# Minibinder design against a PIN domain-containing protein

The target is a PIN domain-containing protein from Halobacteria.

Target sequence: MAEFRRAGDERVNVFVVDDVHLFKHFFDDDEVFDRLKQYYNNHQYRFEVPANEFEELREFLEEHGYGLVDVDVTEEFVVVVKKYTDHPDNIFKESVVQRTINGYNCFLMTDQSAVENAVQQGAIRLTQTDLANPF

Starting binder sequence: MRHEEYTKEEFEKRLEKAKEQVKKNPDHPELRELLKIMEEAKKEGKEEIEVDEPQAYLIMLFLR

Co-folded model of the target and the binder:
């Protein structure tokens, strides 16, 4: 009767951009994917969930061992690369959203490990620039 | 990269499904790339492919 949920078997960061809950994660579970596939954007490689449907989905995912982490401070997940310069390997795959402003390509990264990988290869943290958060 | 291995029968079934889905979805270049990957594997006599995570989802969405 009391259900002991397995804490944090797999954590997934969720970002709210333009009132849509966005996340990028590979769910290697057919039941989970079948539930989520209606939200999958197969051209942007991310799940896109309207706000009014998100909490029901969170409950489902928690029941299957996935902890959704709402990211409050999105600017700490943003890196930038000047257009027409070398870009870090996998920066597109490791980002959930990309936007171009004022000669910079801006990437909202999926997690802090992805941020660190990009910075190690020459990307600049948004917070170390005077750019406004484009997300 | 994800390694996908199939029985011979399953591989052929998914390959035929891939051809069908490319025909149904002419504006989906990512499906054409997946078909190309599977055709190269067949040409090499293999029933296994290497795909990235978006491609694995295409298999799950379109080929099963």

All structures and mutation effects described here come from computation, not from experiment.

## Helix 3 and the flanking contacts

The first step mutates binder Leu61 to Ile, which basically pushes predicted binding downward. Leu61, in helix 3, rests against target Phe33, Lys37 and Tyr40, and with Ile the binder has no reliably modelled position on the target. Ile is the same size but branches nearer the backbone, which may fit poorly in this setting. The starting design remains the baseline, meaning the best design so far.

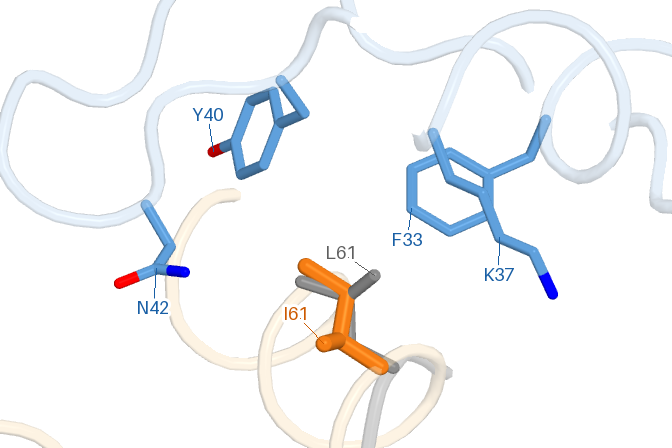
Binder Leu61 to Ile near target Phe33, Lys37, Tyr40 and Asn42, with the old side chain gray, the new one orange and target residues blue. Here and below, any dashes link polar atoms that lie close in one sampled model; a bond that most other predictions lack is treated as absent in the text.

From what the model says, mutating binder His28 to Tyr and Glu30 to Thr likely diminishes binding. His28, in a loop, hydrogen bonds to target Asn42 and leans on His43, while Glu30, in helix 2, only grazes target His43 and Tyr45. The variant's placement is uncertain. The larger Tyr may disrupt the hydrogen bond, but neither mutation is tested alone.

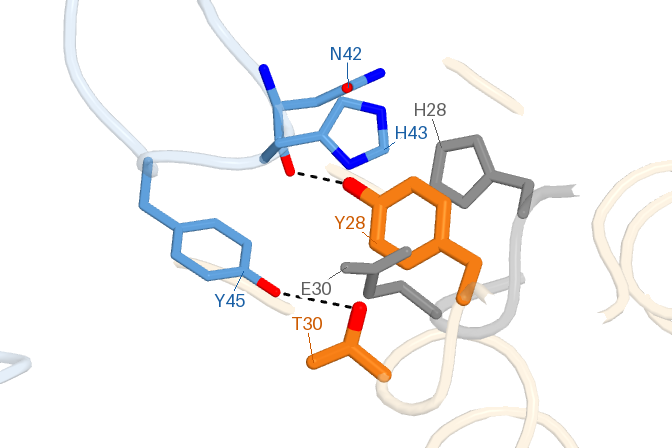
Binder His28 to Tyr and Glu30 to Thr, with target Asn42, His43 and Tyr45.

For the binder carrying Arg2 to Leu and Asp52 to Ser, predicted association is on par with the baseline. Leu2, in strand 1, still touches target Phe26 but cannot keep the salt bridge to Asp28, and Ser52 gives up the loop's bridge to target Lys93. At target Asp30, binder Met60 gains a contact as Arg64 loses its bridge. These charge pairs seem dispensable here, but the baseline stands.

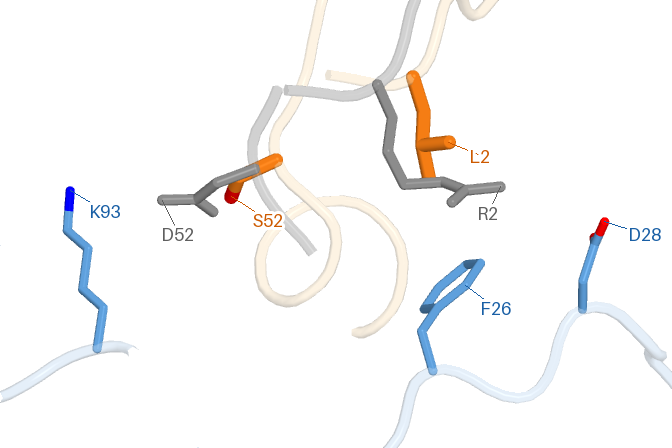
Binder Arg2 to Leu and Asp52 to Ser, with target Phe26, Asp28 and Lys93.

The predicted outcome for binder Leu61 to Ser, compared with the baseline, is a large loss. No dependable complex emerges. A small polar side chain probably cannot cover the nonpolar surface of target Phe33, Tyr40 and the Lys37 stalk as Leu does.

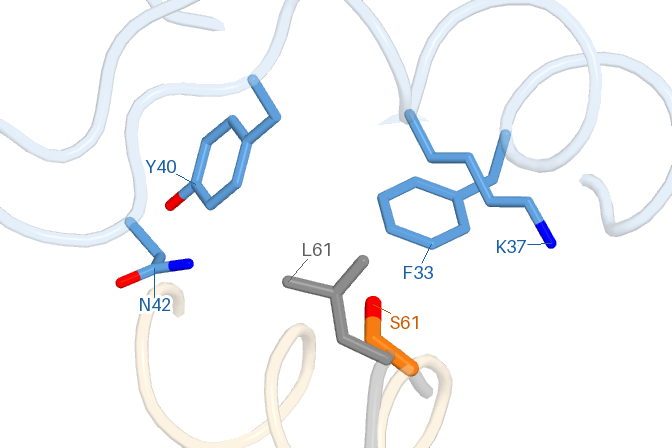
Binder Leu61 to Ser, overlaid on the earlier pose, with target Phe33, Lys37, Tyr40 and Asn42.

Given Arg2 to Lys and Arg64 to Lys, the binder is expected to fall short of the baseline. Arg2 lies on target Phe26 and pairs with Asp28, while the terminal Arg64 pairs with target Asp30 and Asp34. The variant cannot be placed with confidence. Since Lys keeps the charge, the reach or flat guanidinium group of Arg may matter at one or both sites.

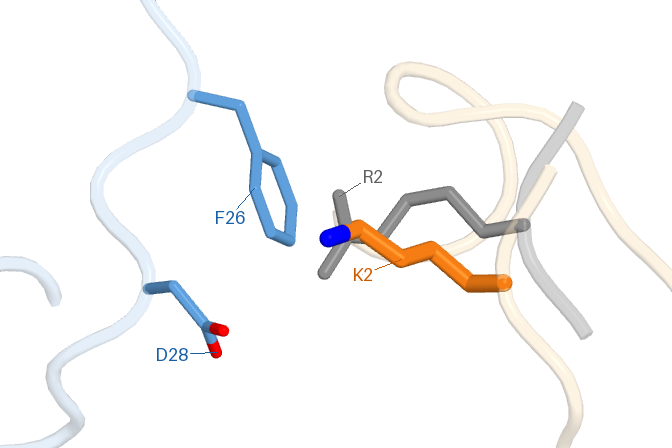
Binder Arg2 to Lys, with target Phe26 and Asp28.

## Helix 2 and the start of helix 3

Basically, mutating binder Glu30 to Gly and Leu31 to Phe pushes predicted binding upward. Position 30 goes from brushing target His43 and Tyr45 to brushing only Tyr45, position 31 has no lasting target contact either way, and binder Arg64 loses its bridge to target Asp30. The contacts do not explain the gain. Both mutations enter the baseline.

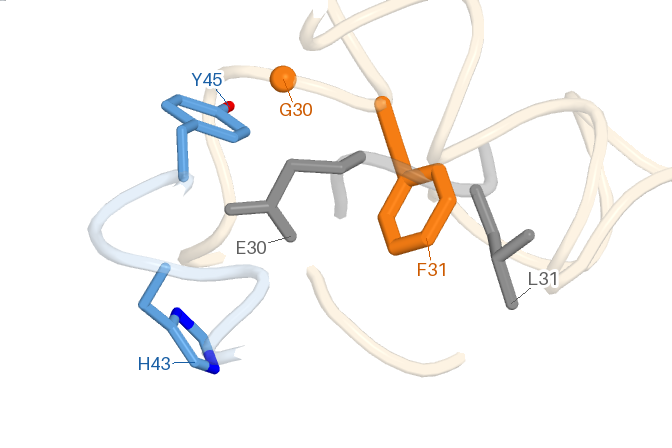
Binder Glu30 to Gly and Leu31 to Phe, with target His43 and Tyr45.

According to the model, mutating binder Glu33 to Arg and Glu53 to Asp likely diminishes binding sharply. Glu33, in helix 2, forms a salt bridge with target Lys93, and Glu53, in helix 3, lies against target Phe26. The variant finds no convincing arrangement. Arg could repel the lysine and the shorter Asp could cover the ring less well, but this step cannot separate the effects.

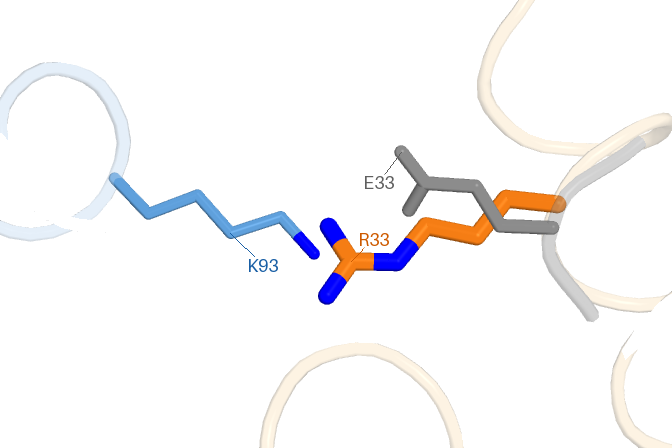
Binder Glu33 to Arg, overlaid on the earlier pose, with target Lys93.

## Helix 3 and the target's aromatic patch

With Ala56 to Met and Tyr57 to Leu in the binder, modelled association is disfavored relative to the baseline. Tyr57 sits among target Phe26, Phe33, Tyr40 and Phe47 and hydrogen bonds to the Phe27 backbone. Leu keeps only the Phe26 and Phe33 contacts, and Met56 touches Phe26 as Ala does. Binder Pro54 and Phe62 gain packing, but Arg2 loses its salt bridge and His28 its hydrogen bond. The added packing apparently does not repay what is lost.

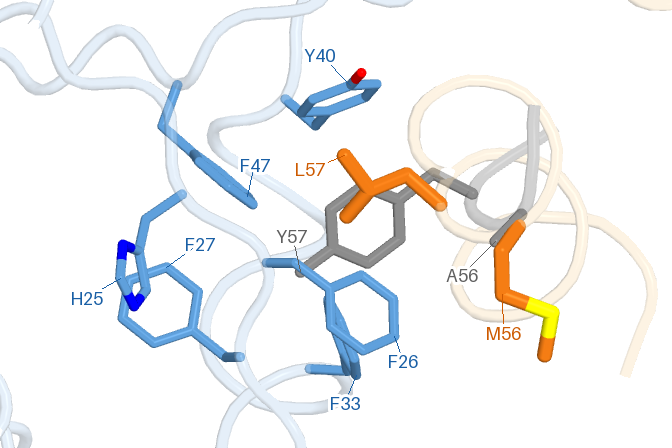
Binder Tyr57 to Leu and Ala56 to Met, with target Phe26, Phe27, Phe33, Tyr40 and Phe47.

For binder Tyr57 to Asn, the computed binding outcome against the baseline is a large gain. Asn retains only target Phe33 from the aromatic contacts, and hydrogen bonds to the backbone of target His25 in place of Phe27. Binder Glu53 now meets target His25, binder Met60 meets target Asp30, and binder Leu61 makes a backbone hydrogen bond to target Lys37.

The gain comes even though binder Arg2 loses its bridge to target Asp28, and binder His28 its hold on target Asn42 and His43. A compact polar side chain may let the helix settle better while still bonding to the target backbone, which Leu cannot do. Asn57 joins the baseline.

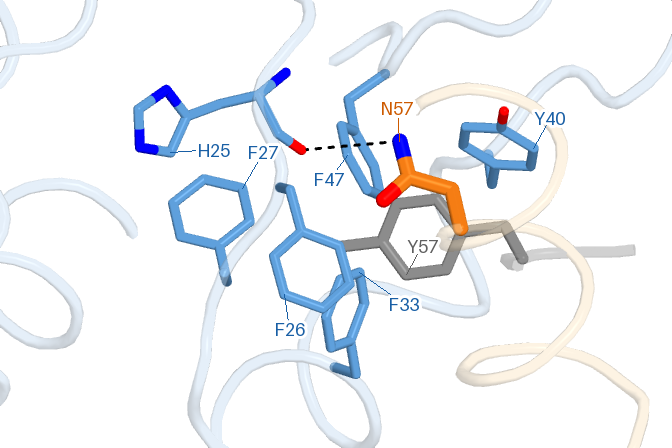
Binder Tyr57 to Asn, with target His25, Phe26, Phe27, Phe33, Tyr40 and Phe47.

Given Glu53 to Asp alone, the binder is expected to fall far short of the baseline. Glu53 lies along target His25 and Phe26 and hydrogen bonds to the Phe26 backbone, whereas the Asp variant has no trustworthy placement. The charge is unchanged, so the missing methylene probably matters, through reach or through Asp's weaker preference for helices.

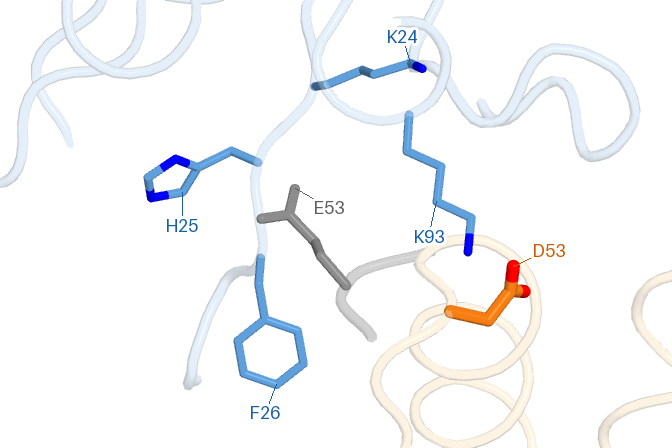
Binder Glu53 to Asp, overlaid on the earlier pose, with target Lys24, His25, Phe26 and Lys93.

Mutating binder Ile49 to Val and Pro54 to Asp moves predicted binding upward. Position 49, in strand 2, stays out of steady contact with the target. Pro54 touches target Tyr45 and Lys93, while Asp keeps Tyr45 and adds a salt bridge to Lys24. Binder His28 also returns from target Tyr45 to Asn42 and His43, though binder Glu53 and Met60 shed some packing. The new charge pair is a plausible cause, although this step does not isolate it. Both mutations are carried forward.

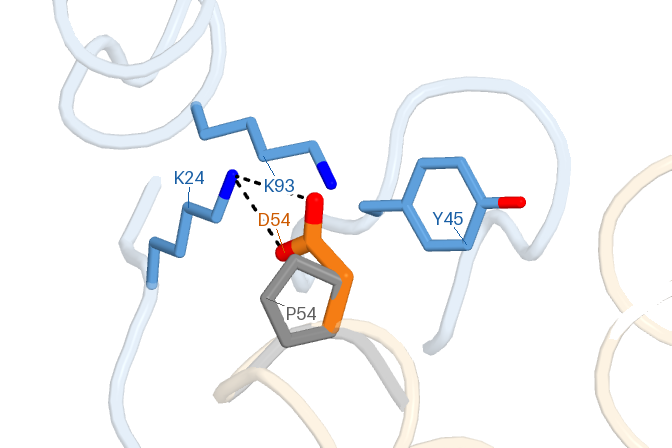
Binder Pro54 to Asp, with target Lys24, Tyr45 and Lys93.

From what the model says, mutating binder Glu48 to Ser and Leu61 to Ile likely has little effect on binding. Position 48, in strand 2, makes no persistent target contact. Like Leu, Ile61 nestles against target Phe33, Lys37, Tyr40 and Phe47, but it lacks the backbone hydrogen bond to Lys37, and binder His28 and Phe62 also give up contacts. The contrast with the first step suggests that tolerance for Ile depends on the surrounding sequence. Neither mutation is kept.

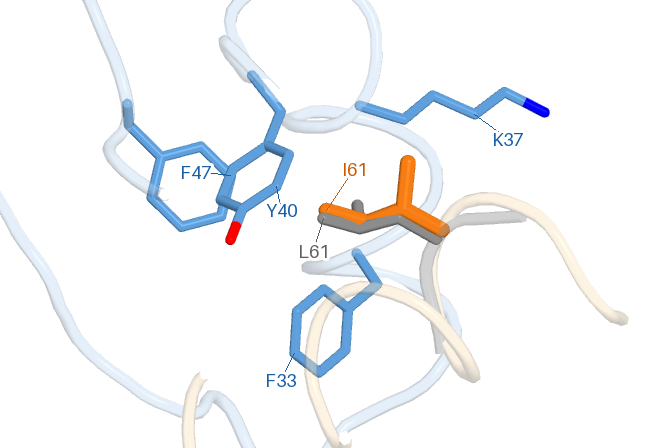
Binder Leu61 to Ile, with target Phe33, Lys37, Tyr40 and Phe47.

## Around target Lys24, His25 and Phe26

For the binder carrying Asp54 to Glu and Asn57 to Tyr, predicted association is strongly disfavored relative to the baseline. Asp54 pairs with target Lys24 and Asn57 bonds to the target His25 backbone, but the variant's contacts are too uncertain to read. Restoring Tyr reverses an earlier large gain and probably contributes, though the longer Glu may also play a part.

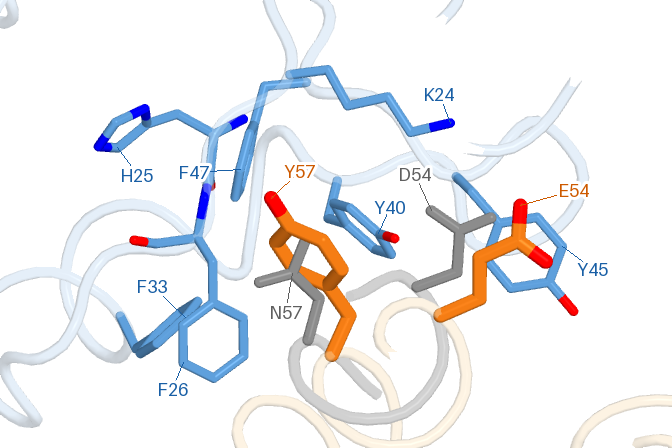
Binder Asn57 to Tyr and Asp54 to Glu, with target Lys24, His25, Phe33, Tyr40 and Tyr45.

The predicted outcome for binder Glu53 to Asp, tried on the current baseline, is a loss. Both side chains touch target Phe26, and the only contact lost is the packing of binder Arg64 against target Asp30. The local contacts offer little explanation, but the preference for Glu holds in both backgrounds.

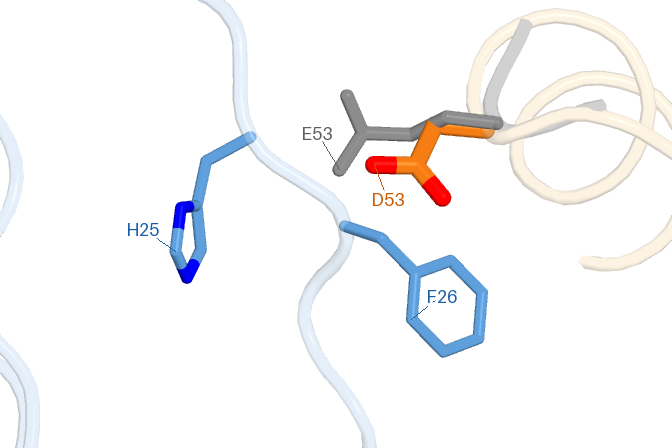
Binder Glu53 to Asp, with target His25 and Phe26.

Given Arg2 to Pro and Glu53 to Arg, the binder is expected to bind less well than the baseline. Both positions leave target Phe26, and binder Asp52 stops packing against target Lys93. Arg53 instead reaches target Lys24, His25 and the Lys93 backbone, bringing its positive charge close to that of Lys24. Repulsion, the uncovered ring or Pro disturbing strand 1 could each contribute.

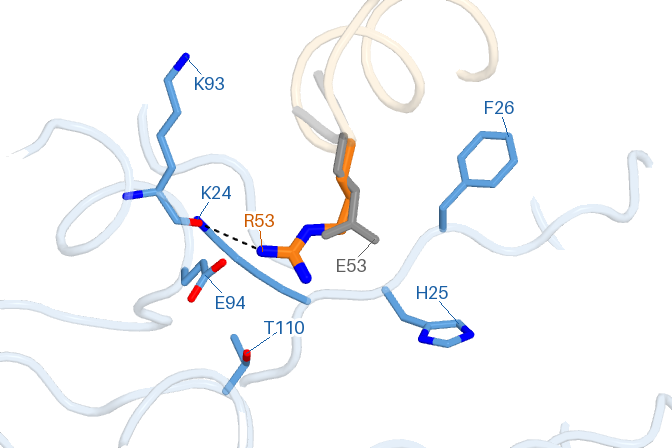
Binder Glu53 to Arg, with target Lys24, His25, Phe26 and Lys93.

Basically, mutating binder Asp54 to Met and Ala56 to Val pushes predicted binding steeply downward. The model settles on no clear complex. Met cannot replace the salt bridge to target Lys24, and the branched Val may crowd target Phe26 where Ala fits, or destabilize the helix.

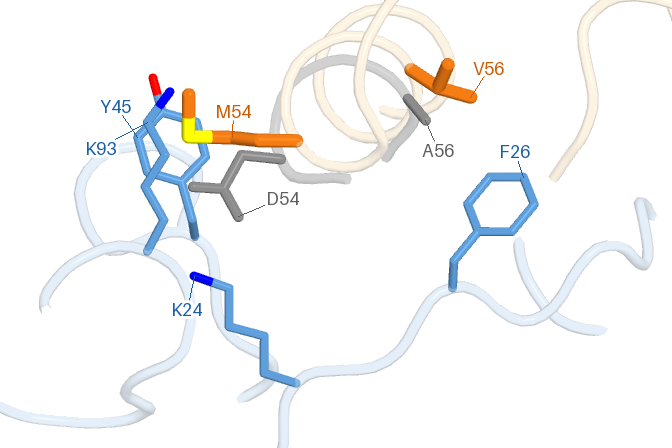
Binder Asp54 to Met and Ala56 to Val, overlaid on the earlier pose, with target Lys24, Phe26, Tyr45 and Lys93.

## The charged ends of helix 3

By the model's account, mutating binder Phe31 to Tyr and Arg64 to Met likely weakens binding greatly. Phe31 only skims target Asn42, whereas Arg64 bridges to target Asp30 and Asp34. The variant's position is unresolved. Removing the positive charge beside this acidic patch is a reasonable explanation, but the added hydroxyl at position 31 cannot be ruled out.

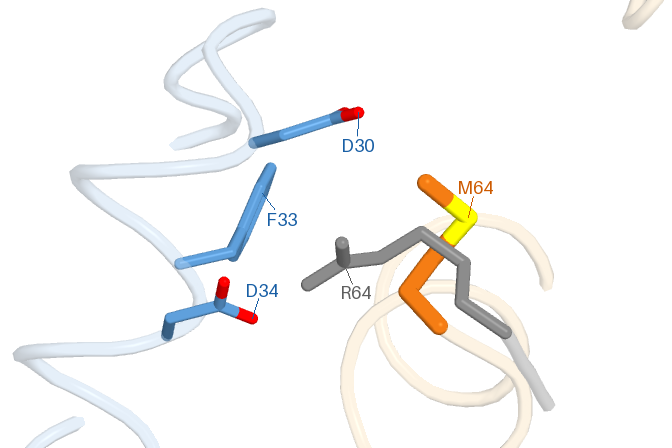
Binder Arg64 to Met, overlaid on the earlier pose, with target Asp30, Phe33 and Asp34.

For the binder carrying only Asp54 to Met, computed association is disfavored relative to the baseline. Met touches target Tyr45 and Lys93 but forfeits the Lys24 salt bridge. Binder His28 shifts from target Asn42 and His43 to Tyr45, and binder Arg64 loses its bridge to target Asp30. This supports a role for the charge of Asp54. The loss is milder than with Ala56 to Val included, suggesting that Val adds a cost.

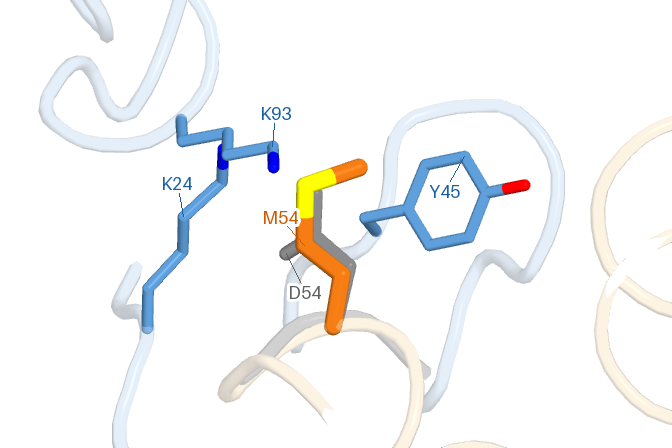
Binder Asp54 to Met, with target Lys24, Tyr45 and Lys93.

The modelled outcome for binder Glu53 to Leu with Asp54 to Met, set against the baseline, is a loss. Leu53 stays on target Phe26 and Met54 spreads over target Tyr45, Phe92 and Lys93. The bridge to target Lys24 disappears, as does the hydrogen bond from binder His28 to target Asn42. Extra nonpolar contact seems a poor substitute for these polar links.

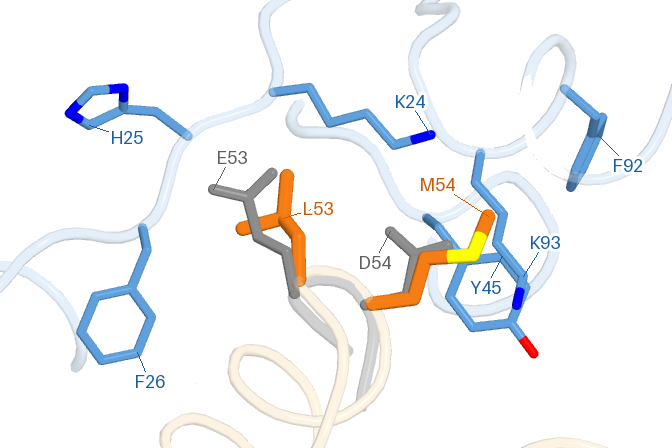
Binder Asp54 to Met and Glu53 to Leu, with target Lys24, Phe26, Tyr45, Phe92 and Lys93.

## The whole interface

The best design overall carries Glu30 to Gly, Leu31 to Phe, Ile49 to Val, Pro54 to Asp and Tyr57 to Asn. It is predicted to bind far better than the starting design, with a confidently modelled interface.

Final binder sequence: MRHEEYTKEEFEKRLEKAKEQVKKNPDHPGFRELLKIMEEAKKEGKEEVEVDEDQANLIMLFLR

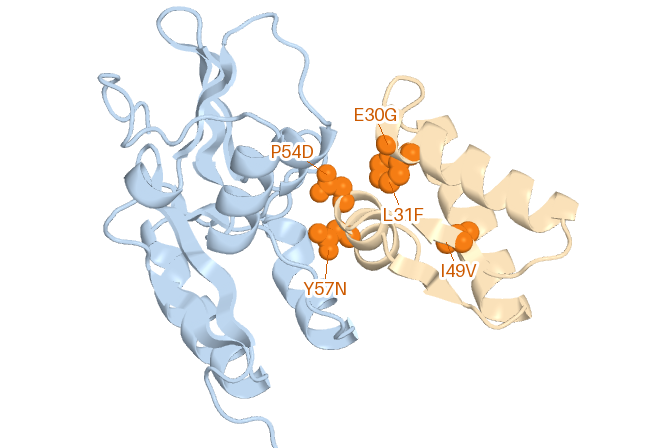
The whole final complex, with the target pale blue, the binder pale orange and side chains that differ from the start as orange spheres.

The predictions favor a binder that lays helix 3 across target Phe26, Phe33, Tyr40 and Phe47. On that helix they favor Leu at 61 for nonpolar packing, probably a small Ala at 56, and above all a compact Asn at 57 that bonds to the target His25 backbone. Around this center they favor Glu53 against target Phe26 and Asp54 opposite target Lys24. Arg64 beside target Asp30 and Asp34 also appears useful, though it is only tested in combination. Binder Gly30, Phe31 and Val49 accompany gains without a clear interface role.

The predictions disfavor Tyr at binder position 57, Ser at 61, Asp at 53 and Met at 54, and Ile at 61 is neutral at best. Paired mutations also count against Leu at 57, Val at 56 and positive charge facing target Lys24 or Lys93. Overall, they favor side chains of suitable length and polarity over added hydrophobic bulk, even on this aromatic surface.